# Designing a nanobody against a BACON domain-containing protein

The target is a BACON domain-containing protein from Bacteroides.

Target sequence: MTVAPSSLNFTSAADNTGKTITATTKESAVSASSTETWCKTSVSGKVVTVKVIENSGASARTATVNISTASEFGSVKVTQEGTTI

Starting nanobody, numbered sequentially along the chain: QVQLVESGGGPVEAGGSLRLSCAASGRIDSRHLMAWFRQAPGKEREFLSVLFWGDGTTSIADSVKGRFTMSRDPAKITVYLQMNGLKPEDTAVYYCAAVRVTGSITRTLKTLFDDWGQGTQVTVSS

All structures and binding outcomes here are computed from models of the two proteins together, not measured.

## Contacts across the CDR loops

Candidate 1 combines L33->N in CDR1 with D55->P in CDR2. Binder L33 rests against target F73, while D55 touches target S33 and hydrogen-bonds to the backbone of target S34. Where these substitutions are made, predicted affinity falls steeply. The model finds no reliable placement for the binder. Asparagine is a polar substitute for a hydrophobic contact, and proline lacks aspartate's hydrogen-bonding side chain, so either could be responsible.

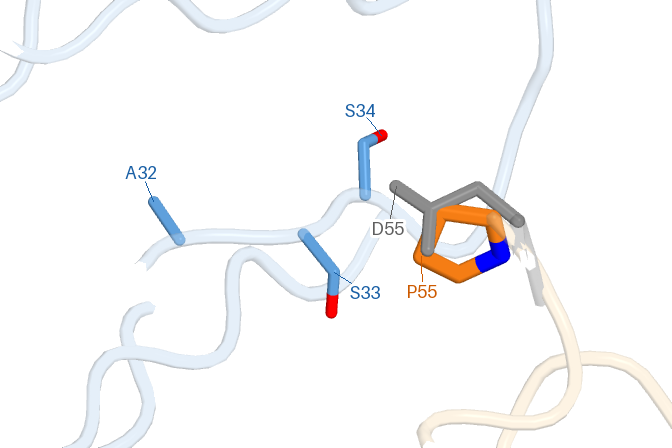
D55->P laid onto the parent's pose near target A32, S33 and S34, with the old side chain gray, the new one orange and target residues blue. Here and below, any dashes link polar atoms that lie close in one sampled model; the description keeps to bonds found in a majority of the models.

Candidate 2 makes V101->D and S104->R in CDR3. Binder V101 lies against target F73, and S104 hydrogen-bonds to the backbone of target S6 and K77. This variant's predicted engagement with the target fades sharply. Its pose is uncertain, but a carboxylate beside an aromatic ring and an arginine near target K77 are both plausible costs.

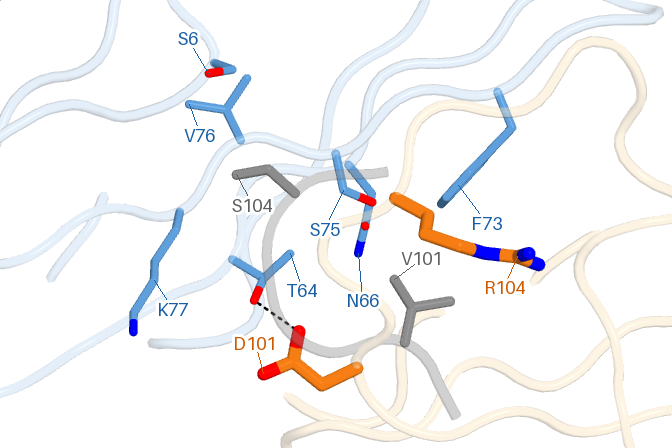
V101->D and S104->R among target S6, T64, N66, F73, S75 and K77.

Candidate 3 pairs R31->Q in CDR1 with T57->L in CDR2. Binder R31 touches target T35 and hydrogen-bonds to target T62 and T64, while T57 touches target S33. Introducing the pair leaves predicted affinity about unchanged, so the parent sequence stays. Q31 keeps only the bond to T64, and L57 still meets S33. Arginine's other contacts may be worth little, or the two changes may offset each other.

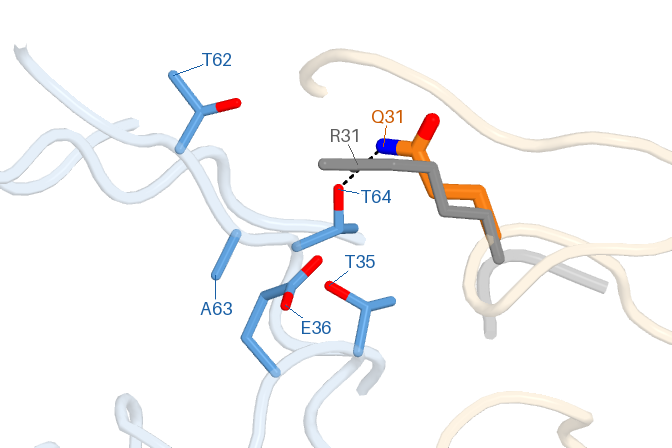
R31->Q beside target T35, E36, T62, A63 and T64.

Candidate 4 carries only R107->L in CDR3, where the binder's backbone hydrogen-bonds to the backbone of target F73. The predicted verdict is strongly detrimental. No dependable complex emerges. Leucine could form the same backbone bond, so the contacts do not explain the loss; arginine may help the loop hold its shape.

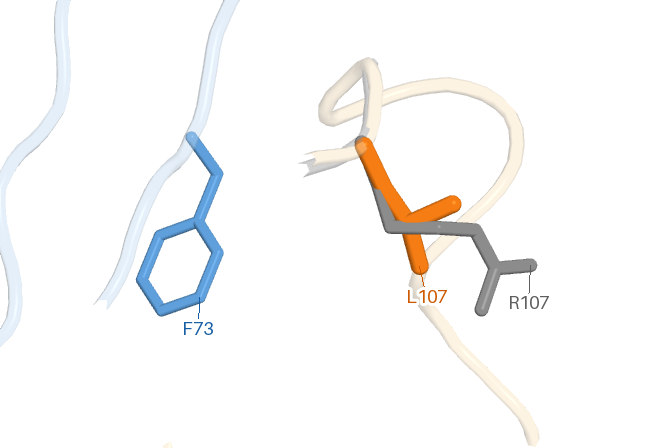
R107->L next to target F73.

Candidate 5 joins L33->F with S104->R, changing a binder leucine against target F73 and the serine that bonds to target S6 and K77. With these, the binder is predicted to grip much worse. Again the pose is unresolved. Phenylalanine may be too bulky here, although S104->R, shared with candidate 2, could account for both losses.

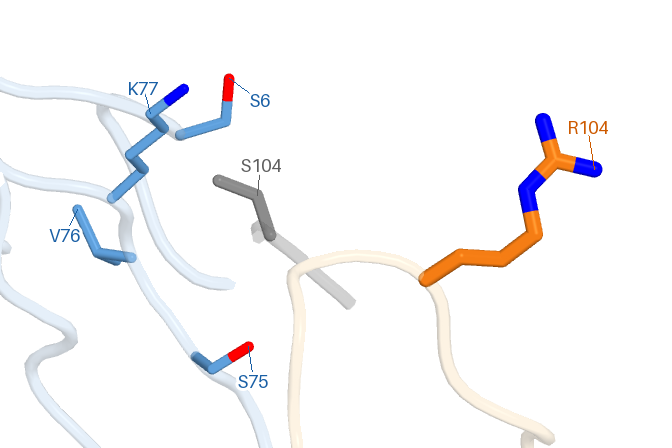
S104->R laid onto the parent's pose near target S6, S75, V76 and K77.

## Around target F73 and the adjoining loop

Candidate 6 makes L109->W in CDR3. Binder L109 lies against target S71, E72 and F73 and shares a backbone hydrogen bond with S71. Compared with the parent sequence, this binder shows a gain in predicted affinity, and it becomes the new parent. W109 keeps those contacts, reaches target S68, and hydrogen-bonds to the backbone of target T69 and A70. The indole probably suits this loop because it offers both a broad surface and an NH donor for exposed carbonyls.

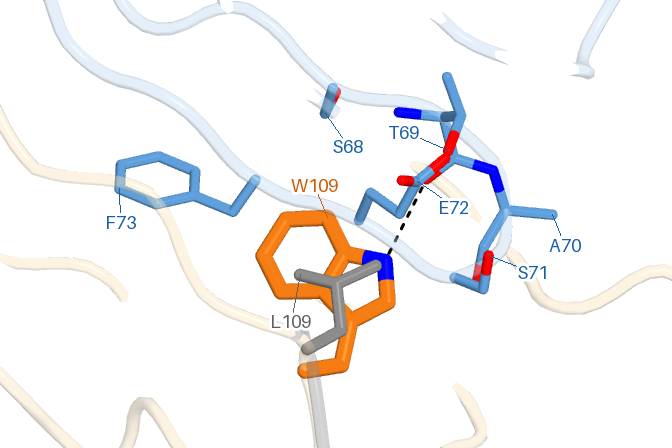
L109->W against target S68, T69, A70, S71, E72 and F73.

Candidate 7 combines I105->Y and L112->M in CDR3. Both original residues touch target F73, and binder I105 also hydrogen-bonds through its backbone to target S75. Where these substitutions are made, predicted affinity slips. Both new residues keep the same contacts, and binder T106 now meets target G74, so the contacts offer no clear explanation. The fit around F73 may simply be less snug.

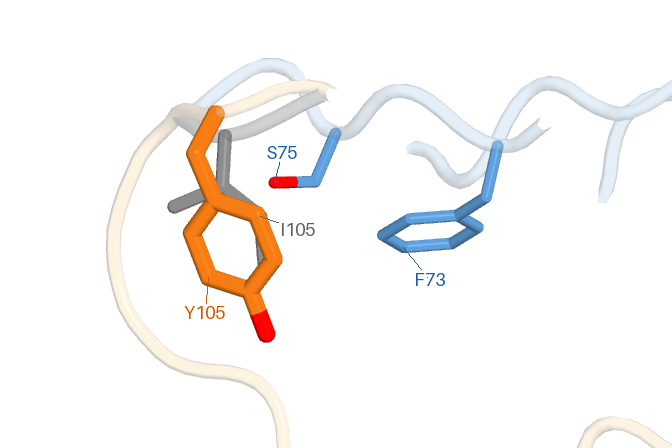
I105->Y beside target F73 and S75.

Candidate 8 shortens binder leucines that touch target F73, through L33->V and L112->V. The variant's engagement with the target likely weakens. V112 still reaches F73, but V33 has no lasting contact. Binder F52 shifts from F73 to target S68, and W109 loses its bond to target A70. Smaller side chains plausibly loosen the enclosure of the ring, despite new contacts from binder T57 and T106.

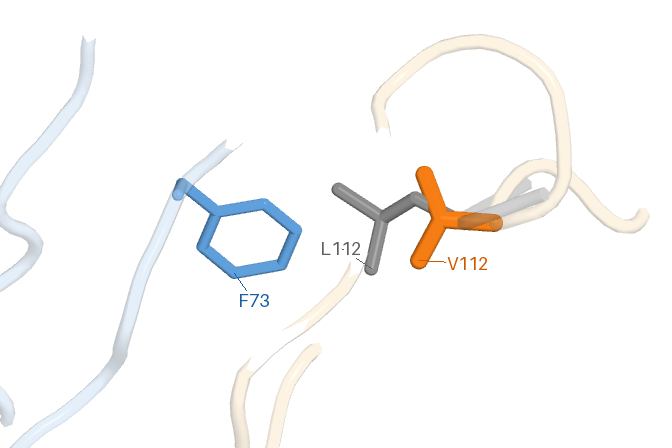
L112->V next to target F73.

Candidate 9 pairs R31->I with F52->Y in CDR2. In the current parent, binder R31 touches target T35 and bonds to target T62, while F52 lies against target S33, N66 and F73. Introducing the pair greatly decreases predicted affinity. The binder cannot be placed with confidence. Isoleucine gives up side-chain hydrogen bonding, and tyrosine's hydroxyl may find no room, but their effects cannot be separated.

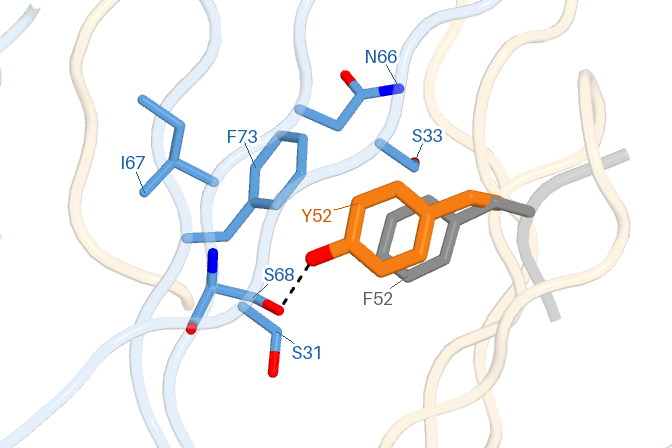
F52->Y among target S31, S33, N66, I67, S68 and F73.

## CDR1 and CDR3 along the target's strands

Candidate 10 makes R31->Y and T108->K. Binder R31 contacts target T35 and T62, whereas T108 in CDR3 only grazes target S71 and E72. The predicted verdict is beneficial, and both substitutions enter the parent sequence. Y31 lies across target T35, A63 and T64 and hydrogen-bonds to target E36 and the T62 backbone. Binder T102 also gains a backbone bond to T64. A flat ring with a polar tip seems suited to this threonine-rich patch. K108 remains peripheral, though attraction to target E72 could contribute.

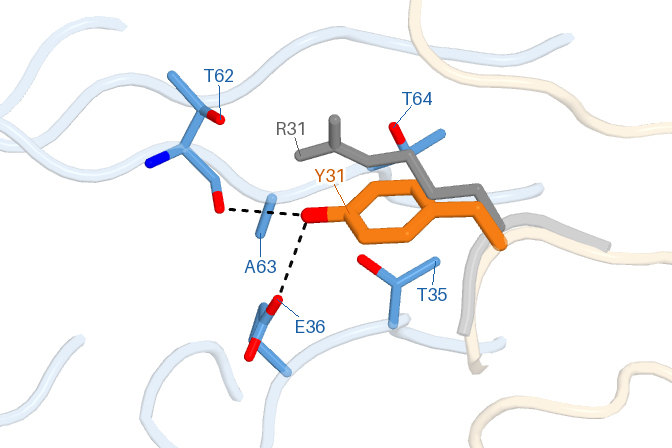
R31->Y beside target T35, E36, T62, A63 and T64.

Candidate 11 combines M34->F in CDR1 with I105->L. Binder M34 has no regular contact with the target, while I105 touches target F73 and bonds through its backbone to target S75. With these substitutions, the binder is predicted to grip better, and both are carried forward. L105 keeps the same contacts and F34 adds none, so the interface does not explain the gain. A change in packing within the nanobody is one possibility.

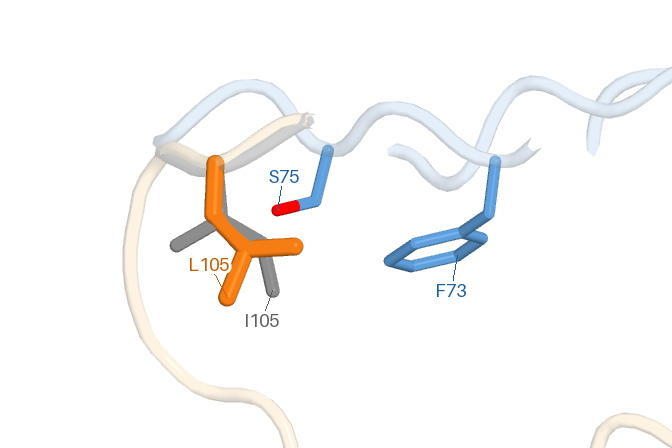
I105->L beside target F73 and S75.

Candidate 12 makes G103->D and S104->F in CDR3. The backbone of binder G103 bonds to target S75, and S104 bonds to the backbone of target S6 and K77. Relative to the parent sequence, the binder shows a gain in predicted affinity and takes its place. D103 keeps the S75 bond, while F104 trades serine's hydrogen bonds for packing against target V3 and S6. Binder V101 gains a backbone bond to target T64, and L105 loses contact with target F73. Covering V3 with a ring may help, as may placing aspartate near target K77.

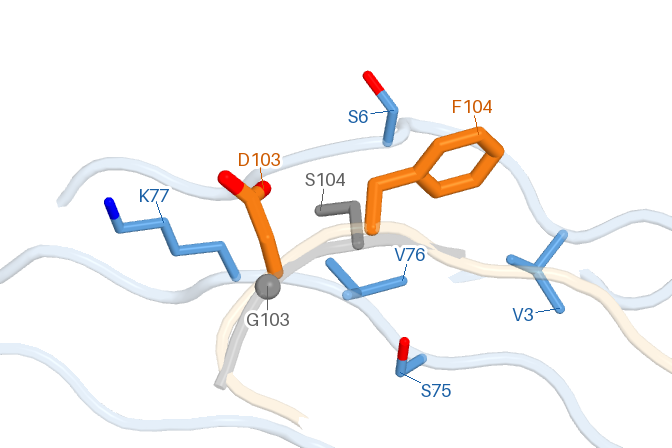
S104->F and G103->D near target V3, S6, S75, V76 and K77.

Candidate 13 pairs Y31->G with G54->A in CDR2. Binder Y31 spans target T35, E36 and T62 to T64, while G54 just brushes target S34. Where these substitutions are made, predicted affinity drops sharply. G31 makes no sustained contact, binder V101 loses its bond to T64, and A54 touches T35. Removing the ring is a likely cost, although alanine could also strain CDR2.

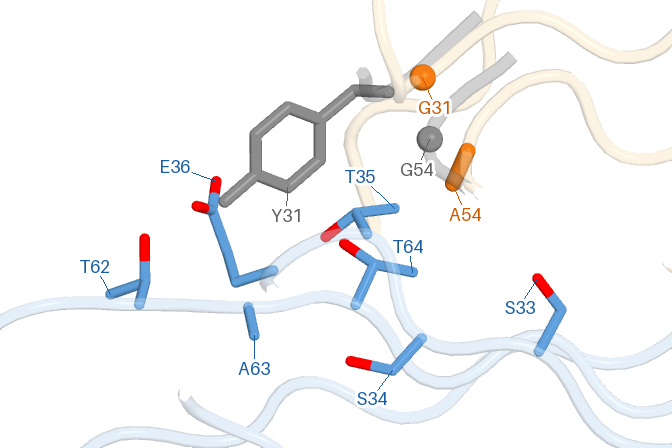
Y31->G and G54->A near target S33, S34, T35, E36 and T62 to T64.

Candidate 14 makes Y31->W and V101->Y. Binder Y31 covers the patch around target T35, and V101 touches target F73 while its backbone bonds to target T64. The variant's modelled engagement with the target fades drastically. No trustworthy pose results. Both side chains grow near T64, so crowding is a reasonable guess, and tryptophan also lacks tyrosine's hydroxyl.

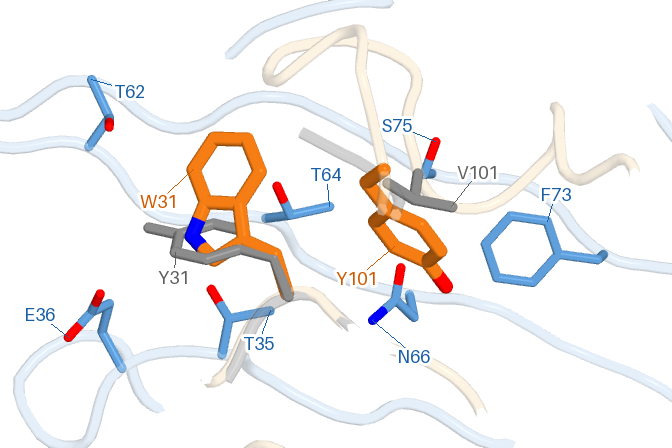
Y31->W and V101->Y laid onto the parent's pose near target T35, E36, T62, T64, N66, F73 and S75.

Candidate 15 carries only D103->S, at a binder position whose backbone bonds to target S75. Introducing it leaves predicted affinity essentially unchanged, and the parent keeps D103. S103 retains that bond, although binder T102 loses its bond to target T64. The negative charge thus appears dispensable, which points tentatively to F104 as the source of the gain in candidate 12.

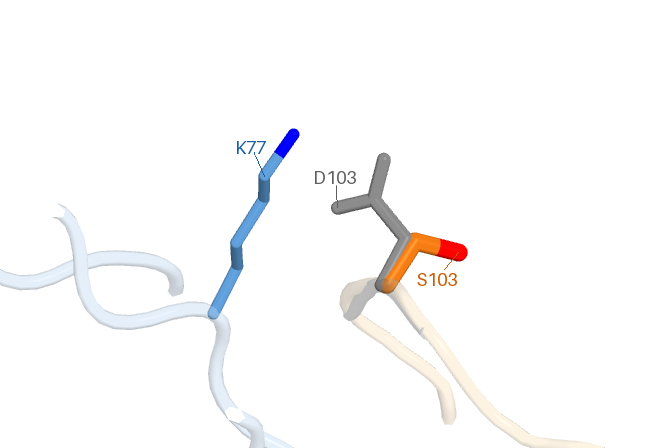
D103->S near target K77.

## Side chains facing target F73 and T35

Candidate 16 makes L112->Q alone, replacing a binder leucine that rests against target F73. The predicted verdict is severely detrimental. The model no longer settles on a pose. Glutamine is close to leucine in size but polar, so this position probably needs a nonpolar surface. That fits the milder losses of the candidates carrying methionine or valine here.

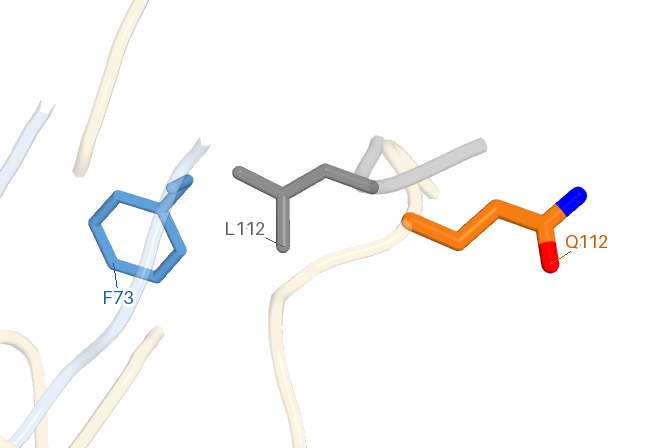
L112->Q laid onto the parent's pose next to target F73.

Candidate 17 combines Y31->N and F104->V. Binder Y31 lies over target T35, A63 and T64, and F104 over target V3 and S6. With these substitutions, the binder is expected to grip far worse. N31 only skims T35 and T64, V104 reaches S6 but not V3, and binder V101 and T102 lose their backbone bonds to T64. New contacts from binder T57, L105 and T106 apparently cannot make up for losing both rings.

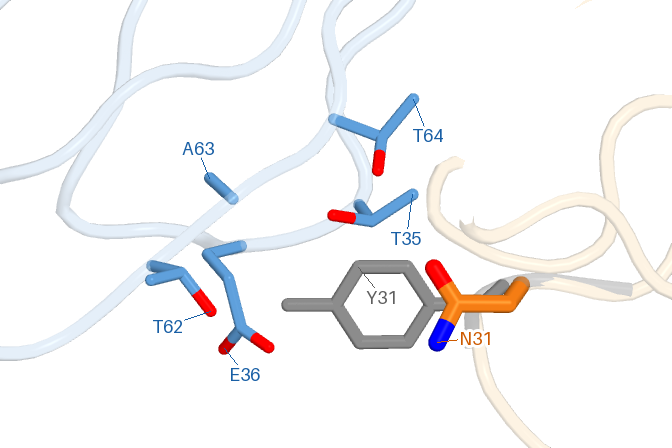
Y31->N beside target T35, E36, T62, A63 and T64.

Candidate 18 pairs F52->G with L105->I. Binder F52 lies against target S33, N66 and F73, and L105 bonds through its backbone to target S75. Compared with the parent sequence, this binder shows a large loss of predicted affinity. G52 has no lasting contact, while I105 keeps the S75 bonds and regains F73. Since earlier parents carried isoleucine here, the missing ring is the likelier main cause.

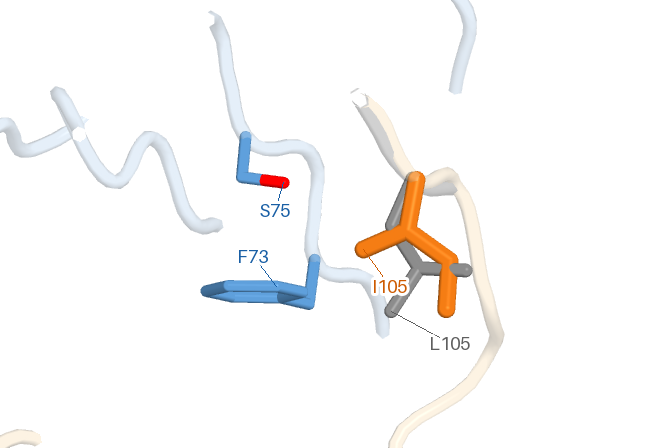
L105->I beside target F73 and S75.

Candidate 19 makes Y31->D and D55->K. Binder Y31 hydrogen-bonds to target E36 and T62 and covers the neighboring threonines, while D55 contacts target S33 and the S34 backbone. Where these substitutions are made, predicted affinity plunges. The complex has no credible pose. Aspartate may be repelled by E36, and lysine cannot accept a hydrogen bond as D55 can, so either may contribute.

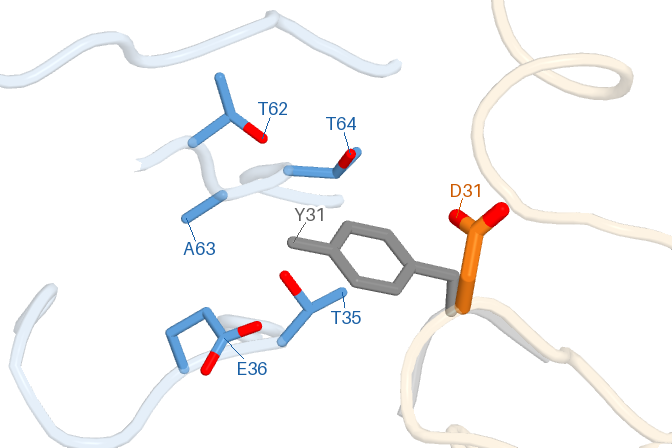
Y31->D laid onto the parent's pose near target T35, E36, T62, A63 and T64.

## What the target asks of a binder

The best design overall is candidate 12, which carries R31->Y, M34->F, G103->D, S104->F, I105->L, T108->K and L109->W. It is predicted to bind far better than the starting nanobody, and its interface is modelled with confidence.

Final sequence: QVQLVESGGGPVEAGGSLRLSCAASGRIDSYHLFAWFRQAPGKEREFLSVLFWGDGTTSIADSVKGRFTMSRDPAKITVYLQMNGLKPEDTAVYYCAAVRVTDFLTRKWKTLFDDWGQGTQVTVSS

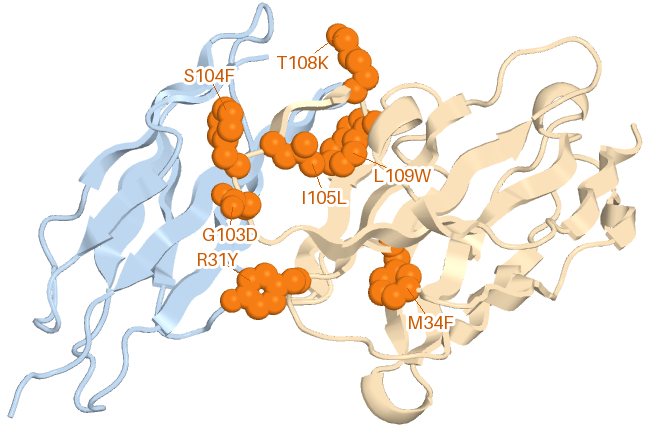
The final complex, with the target pale blue, the binder pale orange and side chains that differ from the start shown as orange spheres.

The predictions favor a nonpolar enclosure for target F73, built from binder L33, F52, V101 and L112. Alongside it, CDR3 uses its backbone to hydrogen-bond to target T64, S71, F73 and S75. Binder D55 contacts target S33 and S34, and S30 holds target T35.

Around this center, the predictions favor aromatic side chains matched to each patch: tryptophan at binder position 109 for target S68 to F73, tyrosine at 31 for target T35, E36 and T62 to T64, and phenylalanine at 104 for target V3 and S6. Only the tryptophan's benefit is shown in isolation. Position 103 accepts either aspartate or serine, and the separate contributions of F34, L105 and K108 remain unresolved.

The clearest changes to avoid are glutamine at binder position 112 and leucine in place of R107. Paired substitutions also argue, less directly, against resizing or adding polarity to the side chains around target F73, placing arginine at 104, replacing D55, or exchanging Y31 for a small residue or tryptophan.